# Reshaping a minibinder against a DUF3850 protein

The binder covers a patch of strands, loops and a short helical stretch, where aromatic and aliphatic side chains lie among charged ones. This surface belongs to a DUF3850 domain-containing protein from Enterobacteriaceae. All structures and binding outcomes here come from computation, not measurement.

Target sequence: MKIWPEYYSAVRAGQKRAELRWNDRDYQAGDNLDLCEWDPNEEAFTGEFTKVTVTHVAELGNWIPGYVLLSNALLSPAVDVKTT

Starting binder, 91 residues: GLPTITVIVDGKTAVVIFTDEDRDEIMEVPASAKVTRDKEKDEITITLTNKNGDVMIFIVRPNEPVILYVGKDVVELNGGVDVPIILRNQQ

Folding the sequences together gives this model.
Amino acid sequence: MKIWPEYYSAVRAGQKRAELRWNDRDYQAGDNLDLCEWDPNEEAFTGEFTKVTVTHVAELGNWIPGYVLLSNALLSPAVDVKTT
Amino acid sequence: GLPTITVIVDGKTAVVIFTDEDRDEIMEVPASAKVTRDKEKDEITITLTNKNGDVMIFIVRPNEPVILYVGKDVVELNGGVDVPIILRNQQ
Repeated sequence: MKIWPEYYSAVRAGQKRAELRWNDRDYQAGDNLDLCEWDPNEEAFTGEFTKVTVTHVAELGNWIPGYVLLSNALLSPAVDVKTT
Repeated sequence: GLPTITVIVDGKTAVVIFTDEDRDEIMEVPASAKVTRDKEKDEITITLTNKNGDVMIFIVRPNEPVILYVGKDVVELNGGVDVPIILRNQQ
């Protein structure tokens, strides 16, 4: 899935917790998603990506038909600490 | 970039703006609004009702995730990144 650099950074920092998605009827809690950073200025993937797990699927059909709001959690915490 | 959900409340009316950048869709949904403040908890409750009577509730506290109640679902949102909320002409 494409994600713009601003949102990619927010997801990696644990700040962006939800995604609005057109429901293709396959989203379930426990699904794994690859969020791939896309640079709109270079019109290319940066090569950066992060994995998230869908923790909840909220139905928005009464407000916007066909859409869900996905709650996400990072699969691998971004711990890049070297203390030696 | 655009936030996923924007809530604009003006007095007793509101619009909820949903943005899907993958499909280039912007969806503006009108609603009636009720804003309640609990000064002891430093908490604002925003209750939105659409034309069909469906309800969406946002719980807002400083430095805490925004909590969205929609149908039977409870969703935690980042107020600045996931859901900016603008309140105008409140009493």

Each step makes several swaps in the incumbent, the best binder so far. Swapped residues are always the binder's.

## Step 1: K12D, D22E, D54N

Loop residue K12 has no lasting contact, loop residue D22 forms a salt bridge with target R21, and strand residue D54 rests against target N62. Is this variant at least as good as the incumbent?

Yes, it is predicted to match it, and the incumbent stays. E22 pairs with target K2 instead, N54 still meets target N62, and D12 is free. Trading one basic partner for another may change little.

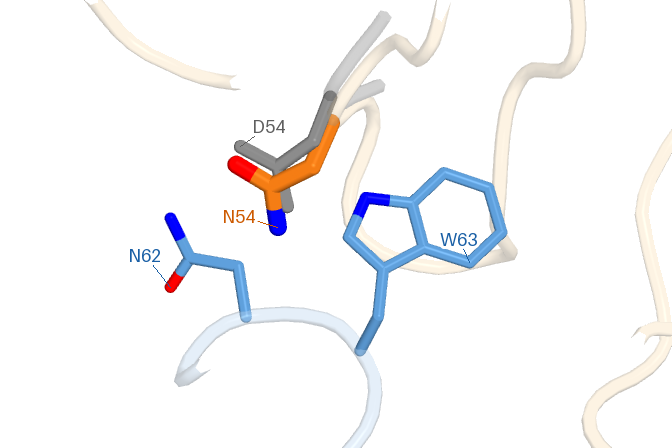
D54N beside target N62 and W63, with the old side chain gray, the new one orange and target residues blue. Dashes in these pictures mark polar contacts in a single prediction; the discussion ignores those that don't recur across predictions.

## Step 2: L77R, N78K, D82E

Strand residue L77 grazes target A18 and L69. In the following loop, N78 hydrogen-bonds to the backbone of target Q15, while D82 pairs with target K16 and bonds to the R17 backbone. Does affinity rise or fall?

Neither, by prediction, so nothing is kept. R77 and K78 make no lasting contact, while E82 pairs with target R17. This edge seems tolerant.

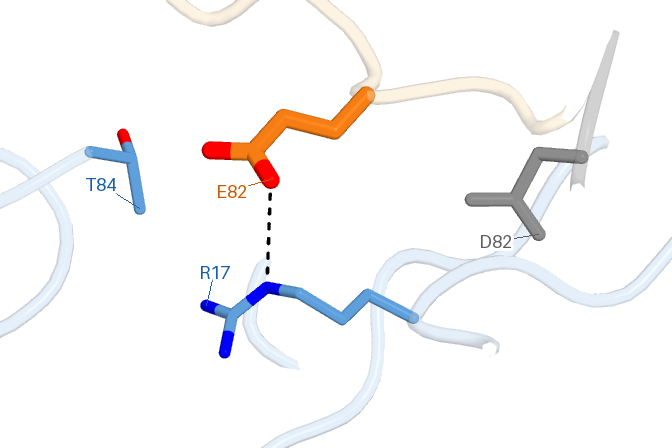
D82E with target R17 and T84, the old binder laid onto the new pose.

## Step 3: D54Q, D82Y

D54 lies against target N62, and D82 engages target K16 and R17. Do these swaps favour binding or disfavour it?

Neither, the model suggests, and the incumbent stays. Q54 retains its neighbour, while Y82 leans on target A10. Nonpolar contact may offset the lost salt bridge.

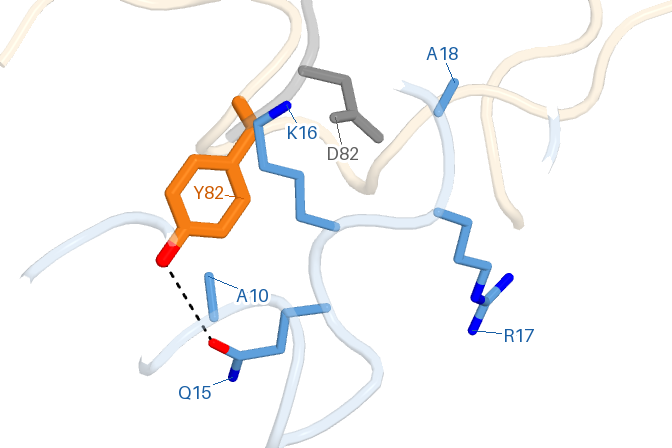
D82Y among target A10, Q15, K16, R17 and A18.

## Step 4: D22E, S32T

D22 pairs with target R21, and strand residue S32 has no regular partner. What happens to recognition of the target?

Predicted recognition is essentially the same, and neither swap is kept. E22 only brushes target K2, and T32 stays uninvolved. The salt bridge to target R21 appears dispensable.

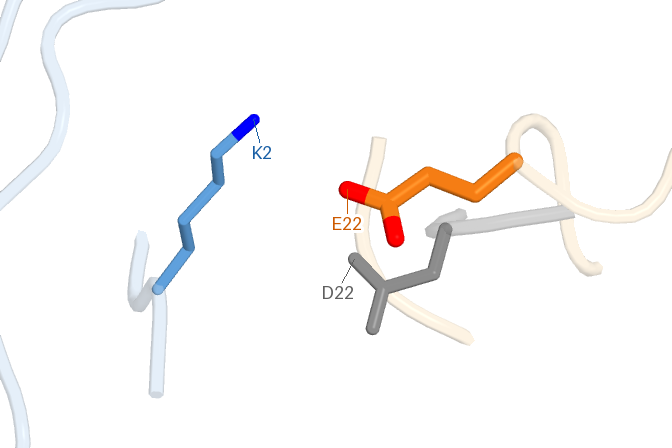
D22E near target K2, the old binder laid onto the new pose.

## Step 5: A31P, L48E

Both positions lie in strands by target W63, which A31 presses against and L48 skims. Do the swaps compromise recognition?

Yes, predicted recognition drops sharply, and they are discarded. No reliable bound arrangement emerges, so new contacts are unknown. Proline could disrupt the strand, and glutamate could put charge in a greasy spot.

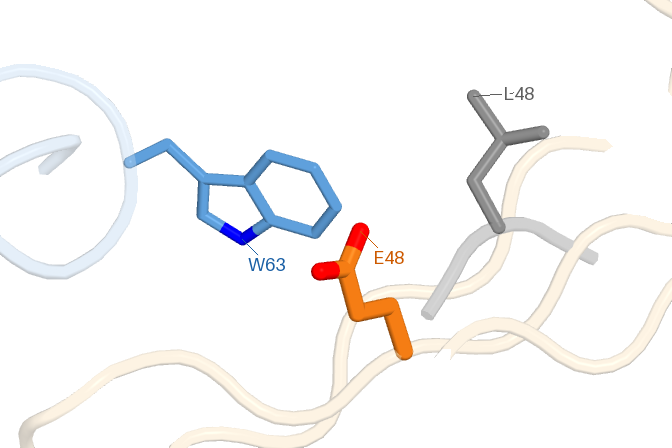
L48E near target W63, the variant laid onto the earlier design's pose.

## Step 6: L2M, R23Q, N50M

Loop residue L2 makes a backbone hydrogen bond with target Y7. R23, in another loop, lies against target W22 and bonds to Y67. Strand residue N50 bonds to the backbone of target N62 and touches W63. Does this variant measure up to the incumbent?

No, it is predicted to fall far short and is dropped. Its placement is too uncertain to read contacts. Methionine cannot reproduce asparagine's hydrogen bond, and glutamine lacks arginine's reach, so either might contribute.

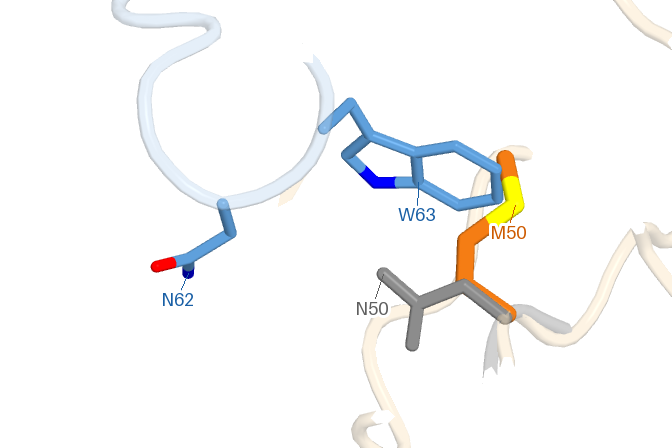
N50M by target N62 and W63, the variant laid onto the earlier design's pose.

## Step 7: L2P, E25K, D54N

L2 bonds through its backbone to target Y7, strand residue E25 grazes target Y67, and D54 adjoins target N62. Is affinity gained or lost?

A gain is predicted, and this becomes the incumbent. P2 nestles against target W4 and Y7, K25 remains marginal, and N54 adds a hydrogen bond to target N62. Proline suits aromatic faces, and an amide can both donate and accept bonds. Either may help, though D54N brought no gain with its partners in step 1.

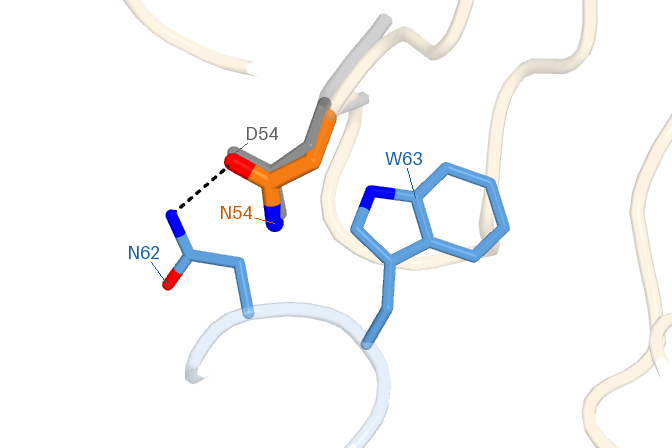
D54N next to target N62 and W63.

## Step 8: I5L, N50H, D82L

Strand residue I5 now touches target L20 and I64. N50 holds the target's N62 backbone, and D82 pairs with target K16. Is binding favoured or disfavoured?

The prediction disfavours it, so the swaps go. L5 keeps only target I64, L82 disengages, and H50 touches target W63 without the backbone bond. Binder N54 also loses its bond. Weaker anchoring at target N62 is a plausible cause.

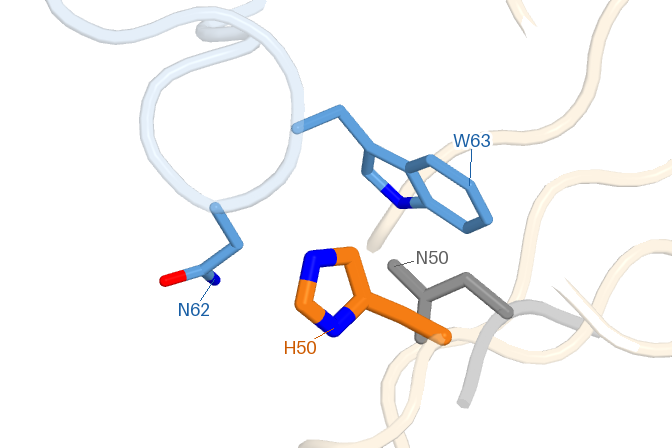
N50H alongside target N62 and W63.

## Step 9: D22E, I86S

D22 now only brushes target K2, and strand residue I86 has no lasting contact. How does recognition respond?

It improves in the model, and both swaps join the incumbent. Neither new residue holds on to the target, so contacts do not explain the gain.

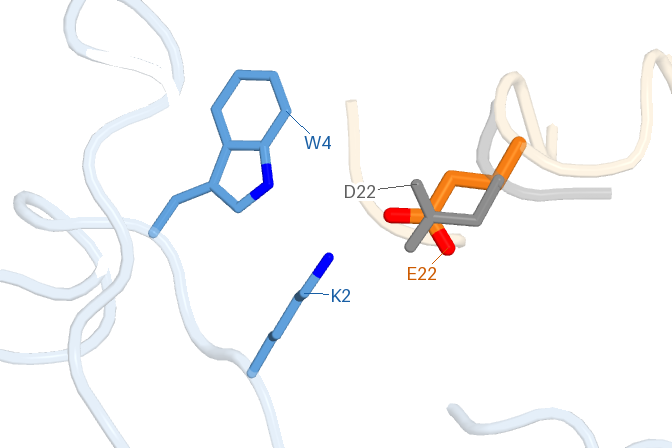
D22E near target K2 and W4.

## Step 10: T19V, E21K

Neither strand residue T19 nor loop residue E21 has a regular partner in the incumbent. Does swapping them compromise recognition?

Yes, severely by prediction, and both are rejected. V19 and K21 likewise make no lasting contact, leaving the loss unexplained.

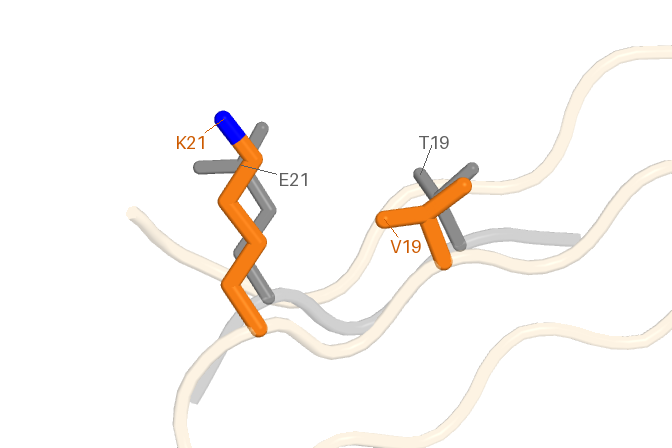
E21K and T19V, with no target residue close enough to draw.

## Step 11: T4P, E21K, L68M

Loop residue T4 skims target Y7 and L20, E21 is free, and strand residue L68 grazes target L69. Does this variant reach the incumbent's level?

No, it is computed to fall far below and is set aside. P4 settles against target L20, K21 meets target W4, and M68 stays peripheral. These contacts offer no clear reason, though methionine might disturb the binder's own packing.

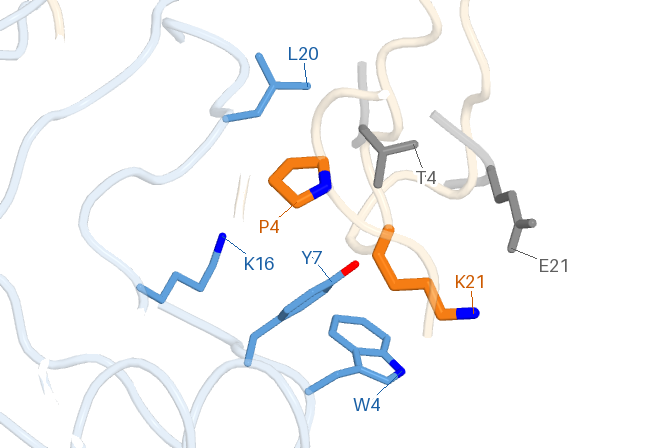
T4P and E21K with target W4, Y7, K16 and L20.

## Step 12: P2L, T4P, E21K

P2 rests on target W4 and Y7, T4 lightly touches target Y7 and L20, and E21 is unpartnered. Does the variant gain affinity or lose it?

It gains predicted affinity and becomes the incumbent. L2 regains its backbone bond to target Y7, and P4 meets target L20. K21 lies across target W4 and Y7 and forms a salt bridge with E6, a natural setting for lysine's long chain and positive tip. Since step 11 shares T4P and E21K, their value apparently depends on having leucine at position 2, position 68 or both.

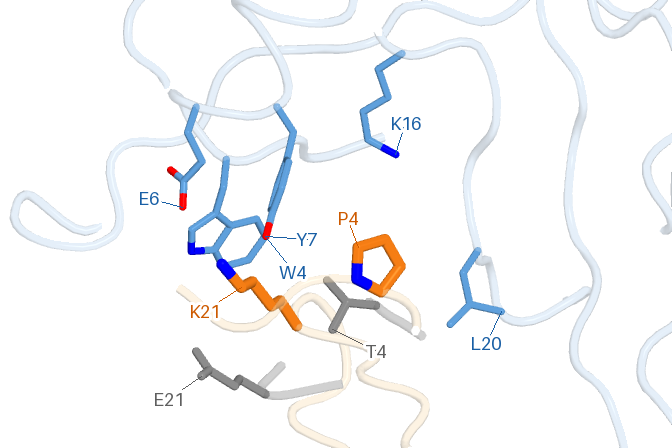
E21K and T4P with target W4, E6, Y7, K16 and L20, the old binder laid onto the new pose.

## Step 13: G1S, L68M

Terminal G1 brushes target E6 and Y7, and L68 grazes target L69. Do the swaps favour binding?

They strongly disfavour it in the model and are dropped. S1 bonds to target E6, but binder K21 loses its salt bridge there, perhaps through competition. M68 remains peripheral, yet its presence in another large loss makes it suspect too.

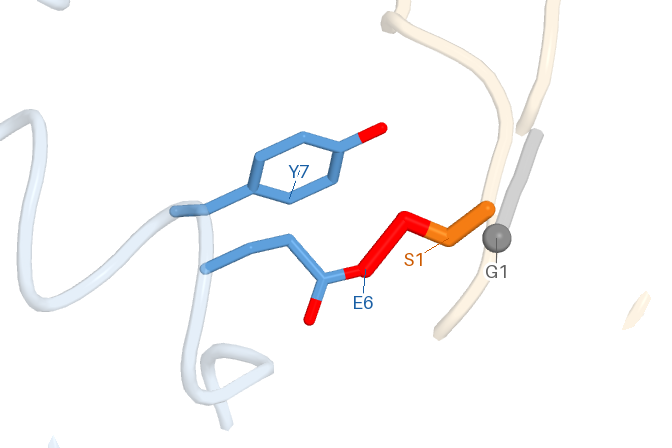
G1S beside target E6 and Y7.

## Step 14: K12D, K21E, M27K

K12 is free, K21 engages target W4, E6 and Y7, and strand residue M27 lies against target I64 and Y67. What is the effect on recognition?

Predicted recognition suffers greatly, so the incumbent stands. D12 stays free, E21 shifts to target R21, and K27 keeps only target I64. Glutamate cannot pair with target E6, and lysine probably suits methionine's hydrophobic site poorly.

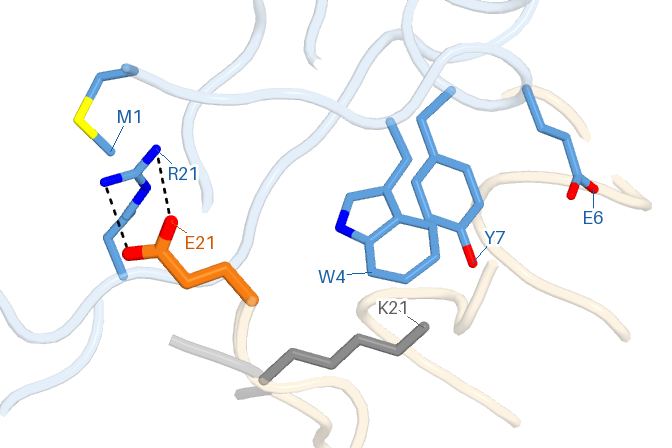
K21E with target M1, W4, E6, Y7 and R21.

## Step 15: G1P, N50D, V81I

G1 skims target E6 and Y7, N50 bonds to the target's N62 backbone, and loop residue V81 touches target Y7, A10 and K16. Is recognition compromised?

Yes, the modelled loss is large, and nothing is kept. P1 presses on target E6, which loses its salt bridge to binder K21, and I81 trades target Y7 for Q15. D50 loses the backbone bond, possibly because aspartate lacks asparagine's hydrogen-bond donor.

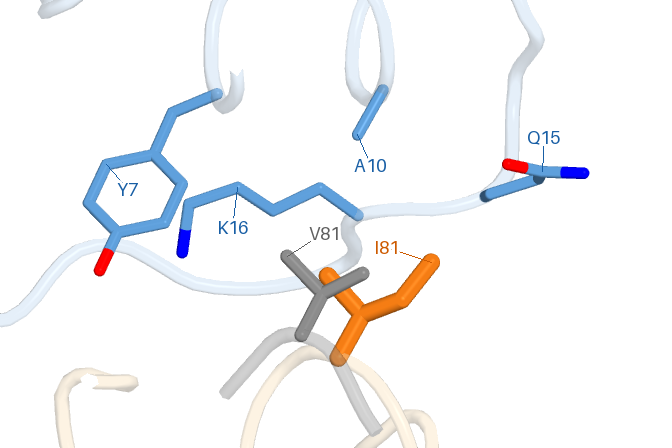
V81I among target Y7, A10, Q15 and K16.

## Step 16: R23L, M27K, V55I

R23 lies against target W22 and bonds to Y67, M27 covers target I64 and Y67, and strand residue V55 grazes target W63. Does this variant clear the incumbent's bar?

No, it is predicted to fall far short and is discarded. L23 scarcely reaches its former partners, K27 again loses target Y67, and I55 remains marginal. Loosening the hold on that tyrosine is a likely cause.

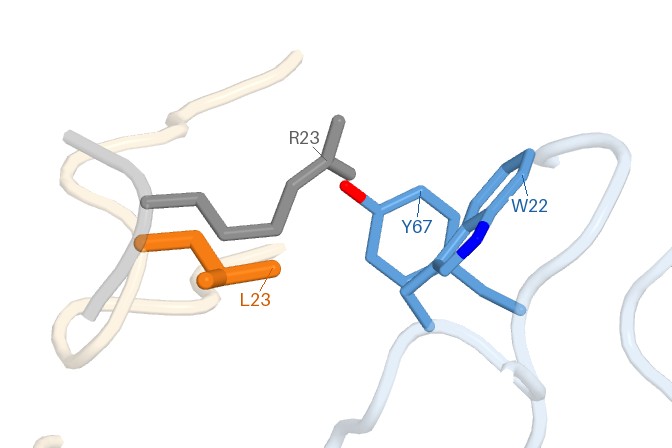
R23L near target W22 and Y67.

## What this target wants

The best design comes from step 12. It carries T4P, E21K, D22E, E25K, D54N and I86S, and is predicted to bind far better than the start, with a confidently modelled interface.

Final binder: GLPPITVIVDGKTAVVIFTDKERDKIMEVPASAKVTRDKEKDEITITLTNKNGNVMIFIVRPNEPVILYVGKDVVELNGGVDVPISLRNQQ

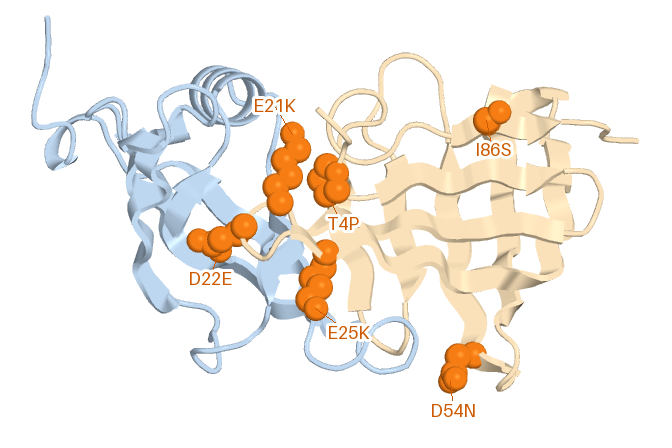
The final complex, target pale blue and binder pale orange, with side chains that differ from the start as orange spheres.

The predictions favour a nonpolar centre. Binder P4, I5, F18 and M27 cover target L20, L69, I64 and Y67, while binder V29, A31 and M56 surround target W63.

Around it, they favour specific polar partners: binder N50 and N54 for target N62, and binder D20 and R23 for target Y67. Binder K21 suits target W4, E6 and Y7, in the company of binder L2, P4 and L68. Untested but retained, binder D73 holds target H56 and E59, and binder E76 pairs with target R17. Binder position 82 appears more forgiving, accepting glutamate or tyrosine.

The predictions argue against replacing binder G1, R23, N50 or L68, putting charge at 27 or 48, or placing proline at 31. Each warning rests on swaps made together, so no single residue's share is established.